The starting design was a helical minibinder of 78 residues, lying across a largely helical face of its target, an HTH iclR-type domain-containing protein from Marinobacter. All structures and outcomes here were computed, and none came from an experiment.

Target sequence: MSKSEATSPNRVVGTINAVVEIGFDGCSIDEIAKHAGITYHSARRALEALEAAGWVEELKQEGSNQRLWRPGKKVLGVSFAYQRHCLNRIHSIENEYTEVSGKRVKDEI

Starting design: SDELEAIFESPEIFRELKKVLAKFFRKLVQYLRKKIKEGDEEAREEYNELRRKVRANPEFFYSLLKDDPDALEEFRSL

Predicted structure:
Amino acid sequence: MSKSEATSPNRVVGTINAVVEIGFDGCSIDEIAKHAGITYHSARRALEALEAAGWVEELKQEGSNQRLWRPGKKVLGVSFAYQRHCLNRIHSIENEYTEVSGKRVKDEI
Amino acid sequence: SDELEAIFESPEIFRELKKVLAKFFRKLVQYLRKKIKEGDEEAREEYNELRRKVRANPEFFYSLLKDDPDALEEFRSL
């Protein structure tokens, strides 16, 4: 059993890259795994994480049993999430400064 | 969520994600234009929505795309 049970960040990025390159009309997990150079199970786990975030979505196809995936509506919003992450880090540093100094950063500049 | 936060905690991995996002933007515009030429009305609506999003926050999209000249070309065409 693999010791890296959680989907690594590299595999998540590799998976969304595969979907972007070959999936606009839909692509299968097998095609994604092959394109990204990862196992079927790694691709499936990465797709689950990406789907939960809205970065990929499953295409519904009438008359087909094949599950197909395409880029989701929220992919371009990732930079907003990164911005919020960075602001949280800035606020964390400011809070540490205030805790030690008793001063607010905004009052110093 | 946790997987996404791990990406954001690594500047190296996030830079790779930004490259993918720039590629996605370029390919999306190209894909939608192709589908519009084929008469796909849903693609027309998606294209108009993308245009509205870009025009609503051009600094965000420029920042995402500035290192990808082909993506910037598509951005400027909207």
């Amino acid at each position: 059993m693999s010791k890296s049970e959680a989907t690594s960040p590299n595999r998540v990025v590799g998976t969304i890259n595969a979907v972007v390159e070959i999936g606009f009309d839909g692509c299968s997990i097998d095609e994604i795994a092959k394109h990204a150079g990862i196992t079927y199970h790694s691709a499936r786990r990465a797709l689950e994480a990406l789907e939960a975030a809205g970065w990929v979505e499953e295409l519904k196809q009438e008359g087909s049993n094949q599950r197909l995936w395409r880029p989701g509506k929220k992919v371009l919003g990732v930079s907003f999430a990164y911005q919020r992450h960075c602001l949280n880090r800035i606020h964390s540093i400011e809070n540490e400064y205030t805790e030690v100094s008793g001063k607010r950063v905004k009052d110093e500049i | 969520s946790d997987e996404l936060e791990a990406i954001f905690e690594s500047p190296e991995i996030f830079r790779e994600l930004k490259k993918v996002l720039a590629k996605f933007f370029r390919k999306l515009v190209q894909y939608l234009r192709k589908k519009i030429k084929e008469g796909d009305e849903e693609a027309r609506e998606e294209y108009n929505e993308l245009r509205r999003k870009v025009r609503a926050n051009p600094e965000f999209f420029y920042s995402l795309l500035k290192d990808d000249p082909d993506a910037l070309e598509e951005f400027r065409s909207l």

Binder helix 1 set Leu4 against target Trp55, Ile7 against target Pro9, Val12 and Val13, and Phe8 among target Val78, Ala81, Tyr82 and His85. Helix 2 covered a nonpolar stretch that included target Val20, Phe24, Val75 and Leu76, with polar contacts to Asn17, Glu21 and Asp25. From helix 4, binder Phe60 reached target Ser79 and Phe80. Every mutation was made in the binder, on the best design so far.

The first step, Phe61 to Ile, left predicted affinity about the same. The ring had only grazed target Leu76, and isoleucine made no lasting contact, so there was probably little to lose. The starting design was retained.

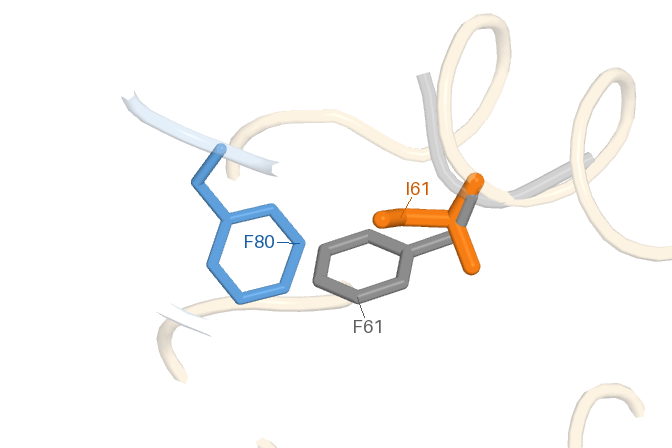
Phe61 to Ile near target Phe80, with the old binder overlaid on the new pose (old side chain gray, new orange, target residues blue). In every panel, a dashed line is a polar contact in that particular model; the text follows the consensus of the predictions, so the two can differ.

Glu9 to Ala scored level with the starting design and was not kept. Alanine gave up a faint touch on target His85, which apparently contributed little.

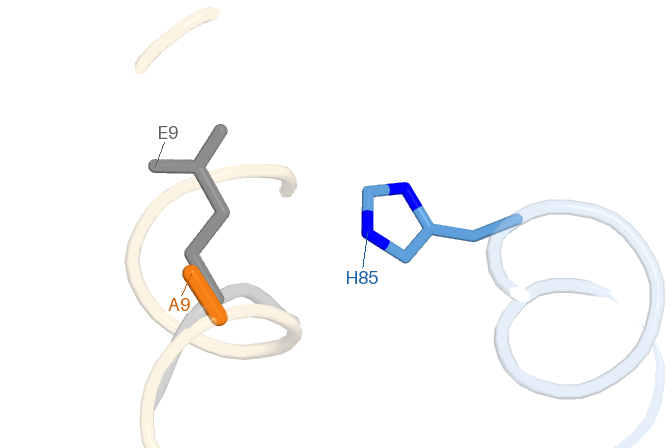
Glu9 to Ala beside target His85.

With Leu4 to Ser, predicted affinity was far lower. Leucine had rested on target Trp55, whereas serine held no steady contact. Binder Ile7 picked up Trp55 but left target Val12. A small polar group likely made a poor cover for the indole ring, and leucine stayed.

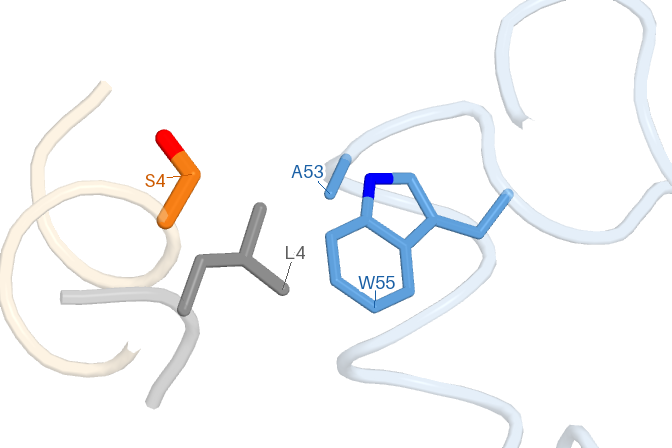
Leu4 to Ser with target Ala53 and Trp55.

Phe24 to Trp made no appreciable difference to predicted affinity and was set aside. The larger ring kept target Val20, Pro71 and Val75 while exchanging target Phe24 and Leu76 for Trp55 and Val78. One nonpolar surface seemed to be worth about as much as the other.

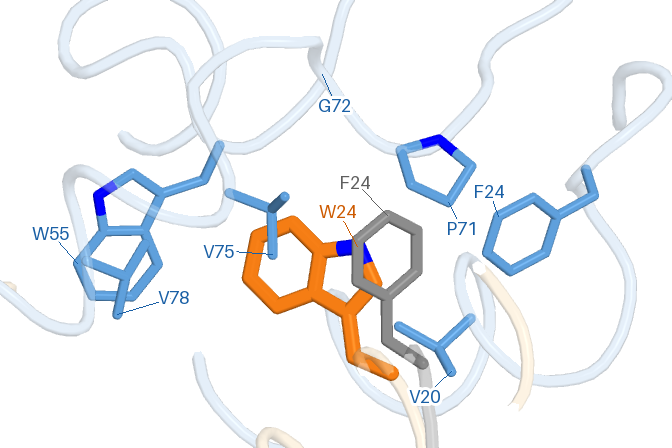
Binder Phe24 to Trp among target Val20, Phe24, Trp55, Pro71, Val75 and Val78.

Leu4 to Phe, together with Glu46 to Leu, scored below the starting design and was dropped. Phenylalanine added target Ala49, Leu50 and Ala53 to the Trp55 contact, but binder Phe8 lost target Tyr82. Position 46 had no stable contact in either form. The bulkier ring may have displaced helix 1, although neither mutation was tested alone.

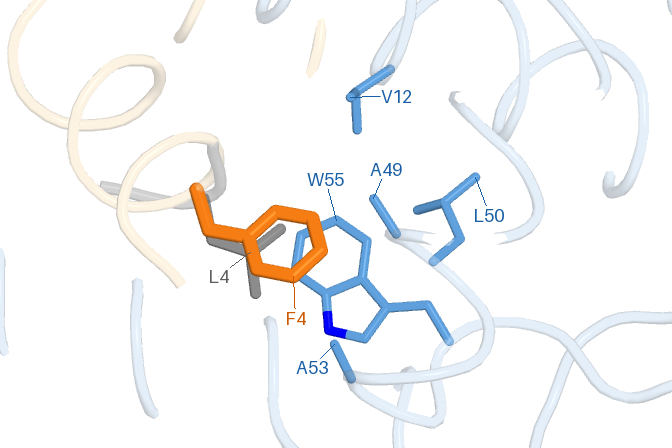
Leu4 to Phe with target Val12, Ala49, Leu50, Ala53 and Trp55.

Leu28 to Tyr and Lys34 to Arg, made together, were expected to enhance affinity, and this became the best design so far. Tyrosine lay against target Phe24 as leucine had, now pairing aromatic rings. Arginine formed a salt bridge with target Asp25, where lysine had found no steady partner. Either change, or both, could have supplied the gain.

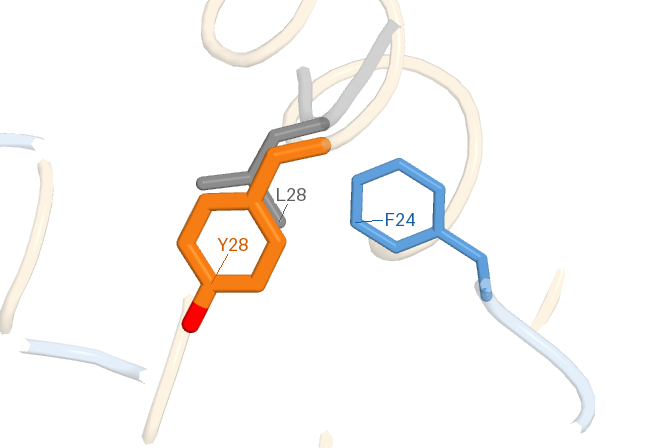
Leu28 to Tyr beside target Phe24.

On that background, Phe60 to His gave higher predicted affinity and was also carried forward. Histidine preserved the packing against target Ser79 and Phe80 and added a hydrogen bond to the serine. A ring with polar nitrogens plausibly suited this partly polar, partly aromatic patch. Elsewhere, binder Glu9, Leu50 and Asn57 gained target His85, Leu76 and Phe80, respectively, while binder Leu17 lost target Val78 and Leu21 lost target Val75.

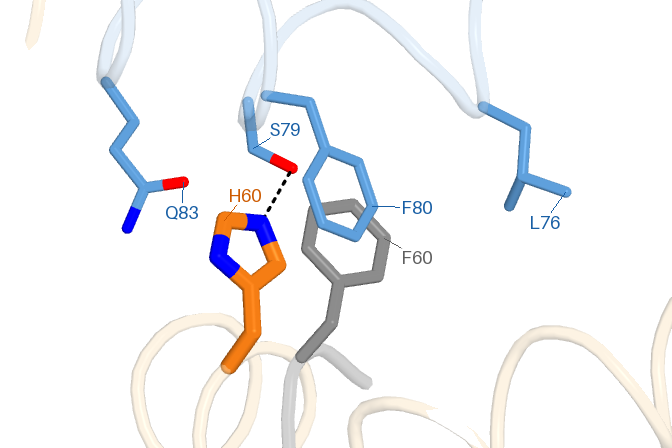
Phe60 to His with target Leu76, Ser79, Phe80 and Gln83.

Lys53 to Arg scored about even with the new best design so far and was not adopted. Arginine settled onto target Leu76, which lysine had merely brushed, but the closer contact brought no evident benefit.

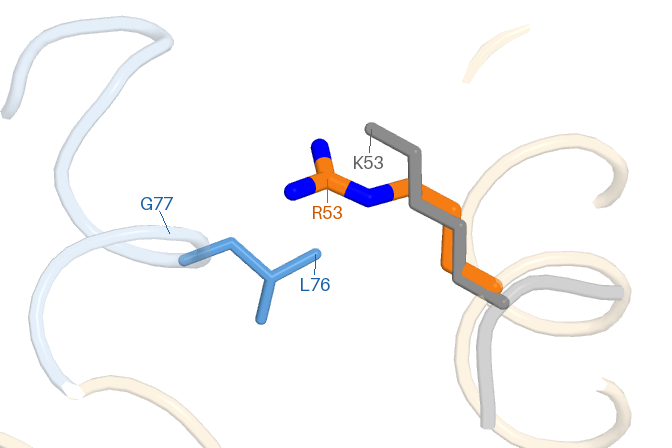
Lys53 to Arg near target Leu76 and Gly77.

The next step combined Asp2 to Lys with Ile7 to Leu, and predicted affinity hardly moved. Position 2 stayed off the target with either charge. Leucine kept target Pro9 and Val12 and traded Val13 for Trp55, apparently an even hydrophobic exchange. Neither mutation was kept.

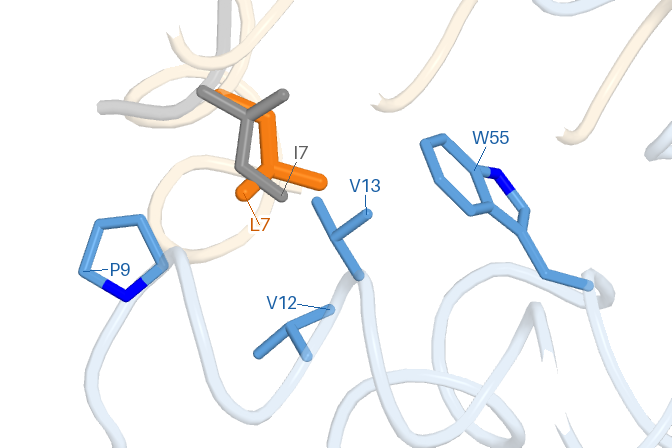
Ile7 to Leu among target Pro9, Val12, Val13 and Trp55.

Phe14 to Gln was expected to reduce affinity sharply and was discarded. Phenylalanine had leaned on target Tyr82, which glutamine scarcely reached. Binder Phe8 also lost target Trp55 and Val78, suggesting that the Phe14 ring both covered the tyrosine and supported the neighboring packing.

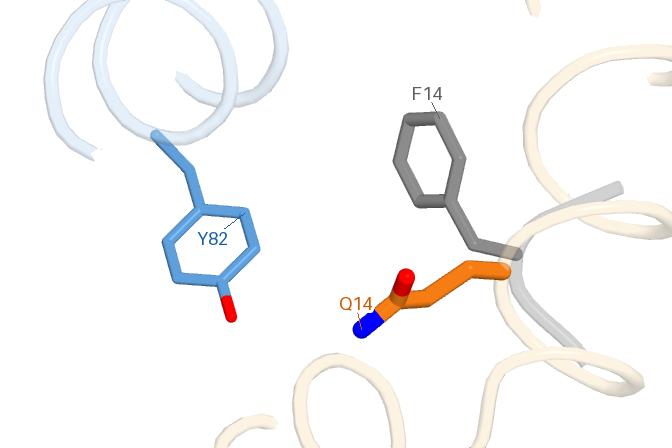
Phe14 to Gln beside target Tyr82.

Predicted affinity was lower for Lys23 to Asn paired with His60 to Met, so both were left behind. Lysine had hydrogen-bonded to target Asn17, lain along target Val20 and formed a salt bridge with Glu21. The shorter, neutral asparagine managed only a hydrogen bond to Glu21. Methionine kept target Phe80 but lost Ser79, hydrogen bond included. Losses at either site could have outweighed a new salt bridge from binder Lys27 to target Glu21.

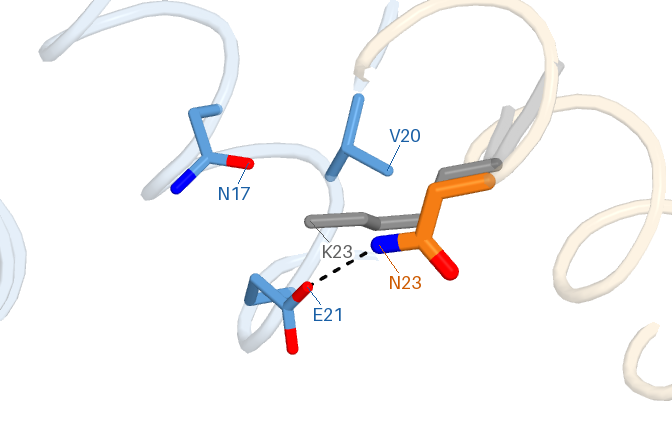
Lys23 to Asn with target Asn17, Val20 and Glu21.

Lys53 to Tyr scored on a par with the best design so far, which stood. Tyrosine turned a marginal touch on target Leu76 into packing against both Leu76 and Phe80. As with arginine, the contacts did not explain why nothing was gained.

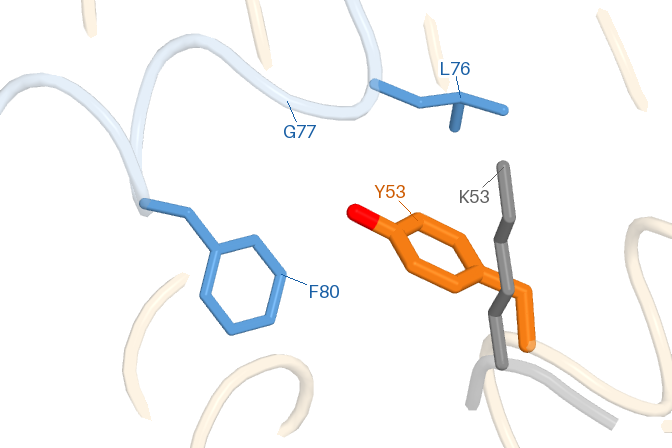
Lys53 to Tyr near target Leu76, Gly77 and Phe80.

Together, Leu4 to Ala and Phe24 to Tyr were expected to leave affinity much the same, and were not retained. Tyrosine reproduced the phenylalanine's contacts. Alanine lost target Ala53 but, unlike serine earlier, still met Trp55, now joined by binder Ile7. This suggested that nonpolar contact at position 4 mattered more than leucine's full size, though the second mutation and changed background blurred the comparison.

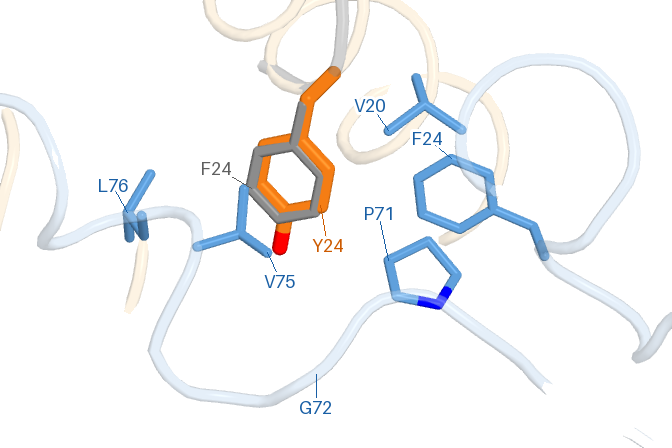
Binder Phe24 to Tyr among target Val20, Phe24, Pro71, Val75 and Leu76.

Phe8 to Tyr with Tyr31 to Arg scored below the best design so far and went no further. Tyr8 held target Ala81, Tyr82 and His85 but lost Trp55 and Val78, perhaps because its hydroxyl fitted poorly there. Arg31 stayed on target Phe24 and formed a salt bridge to Asp25 as binder Arg34 lost its own, so the bridge simply changed hands. The cost could not be assigned to one mutation.

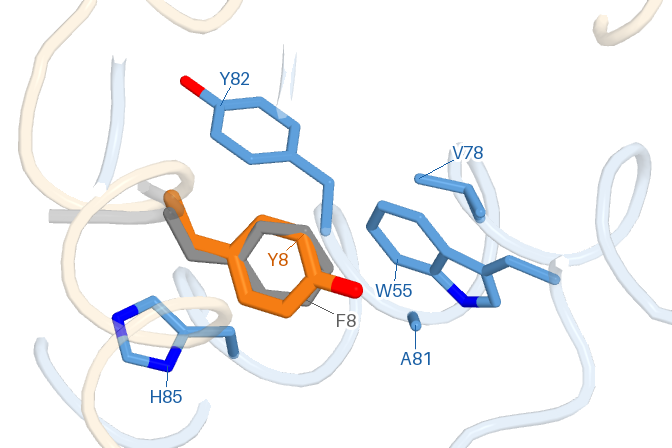
Phe8 to Tyr with target Trp55, Val78, Ala81, Tyr82 and His85.

Glu9 to Ala returned alongside Leu21 to Ile, and the pair was expected to reduce affinity. Alanine largely withdrew from target His85, while isoleucine kept target Val78 and added Val75. Farther off, binder Leu50 lost target Leu76, and binder Asn57 and Phe61 lost target Phe80. Ala9 had been neutral earlier, which cast suspicion on the β-branched isoleucine, but Glu9 had since gained firmer contact, so the cause remained open. Both were dropped.

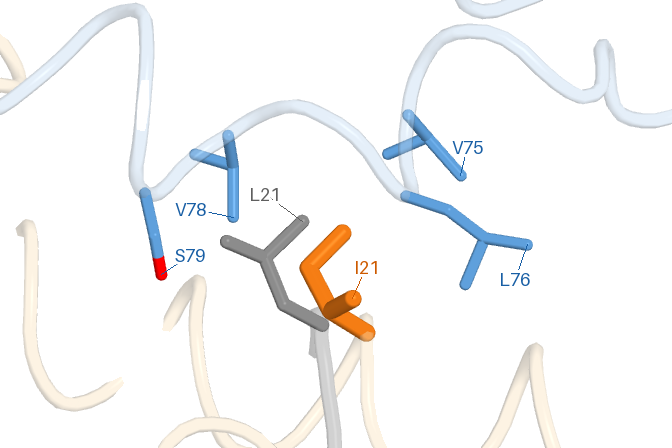
Leu21 to Ile near target Val75, Leu76, Val78 and Ser79.

For Glu16 to Asp plus Lys23 to Arg, predicted affinity was essentially unchanged, and neither was taken forward. Both acids only skimmed target Val13. Arginine maintained lysine's hydrogen bond to target Asn17, packing against target Val20 and salt bridge with Glu21, consistent with either long cation serving here.

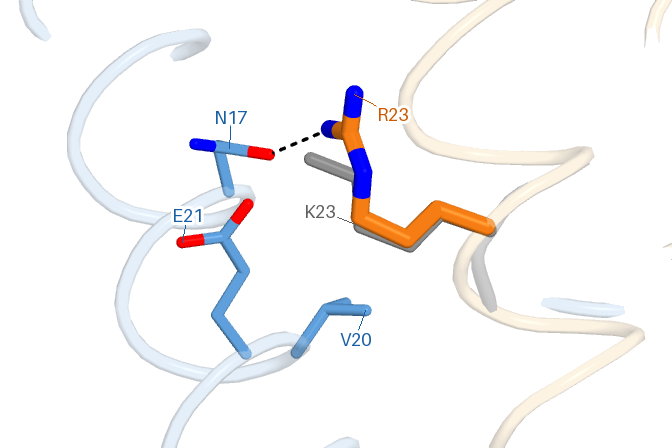
Lys23 to Arg with target Asn17, Val20 and Glu21.

Glu3 to Ile scored about the same as the best design so far and was not kept. Isoleucine remained on target Val12 and swapped Thr7 for Ser8 and Pro9. Binder Glu9 gained a hydrogen bond to target His85, but binder Ala6 lost target Pro9, and the shifts may have offset one another.

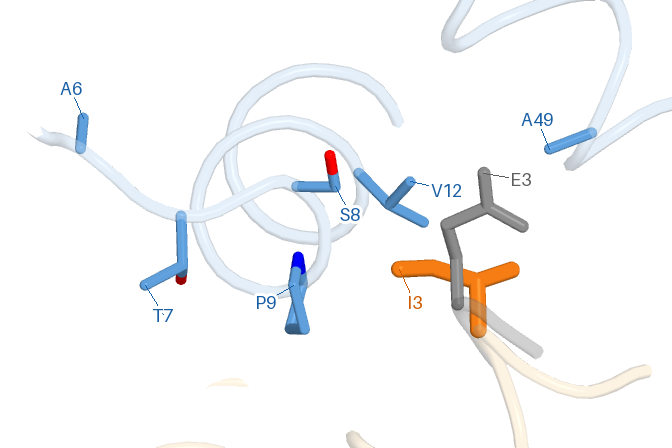
Glu3 to Ile near target Thr7, Ser8, Pro9 and Val12.

The best design overall carried Leu28 to Tyr, Lys34 to Arg and Phe60 to His. It scored far above the start, and its interface was predicted with confidence.

Final design: SDELEAIFESPEIFRELKKVLAKFFRKYVQYLRRKIKEGDEEAREEYNELRRKVRANPEHFYSLLKDDPDALEEFRSL

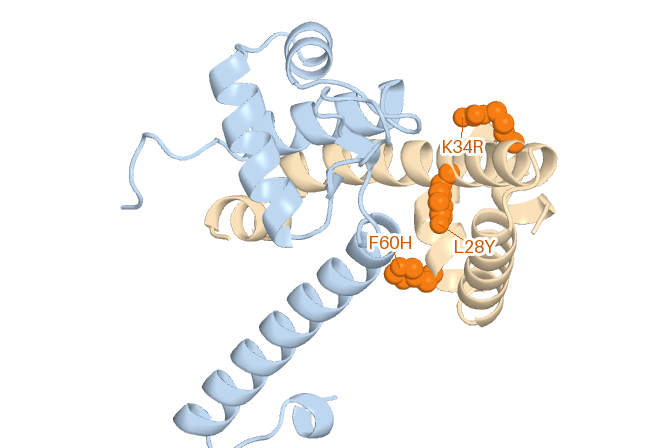
The final complex, with the target pale blue, the binder pale orange and side chains that differ from the start as orange spheres.

Against this target, the predictions favored a nonpolar core on binder helices 1 and 2. It comprised a modest aliphatic residue at position 4 on target Trp55, phenylalanines at 8 and 14 around target Tyr82, leucine at 21 on target Val78, and an aromatic ring at 24 near target Pro71 and Val75. Around that core they favored histidine at binder position 60 for target Ser79 and Phe80. On evidence from paired mutations, they also favored lysine or arginine at 23 for target Asn17 and Glu21, tyrosine at 28 on target Phe24, and arginine at 34 for target Asp25.

The predictions weighed most heavily against the polar replacements at binder positions 4 and 14. Less certainly, they disfavored a bulky ring at 4, a hydroxyl on the ring at 8, β-branching at 21, and giving up the charge at 23 or the hydrogen bond at 60. Extra packing from positions 3 and 53 brought no predicted advantage.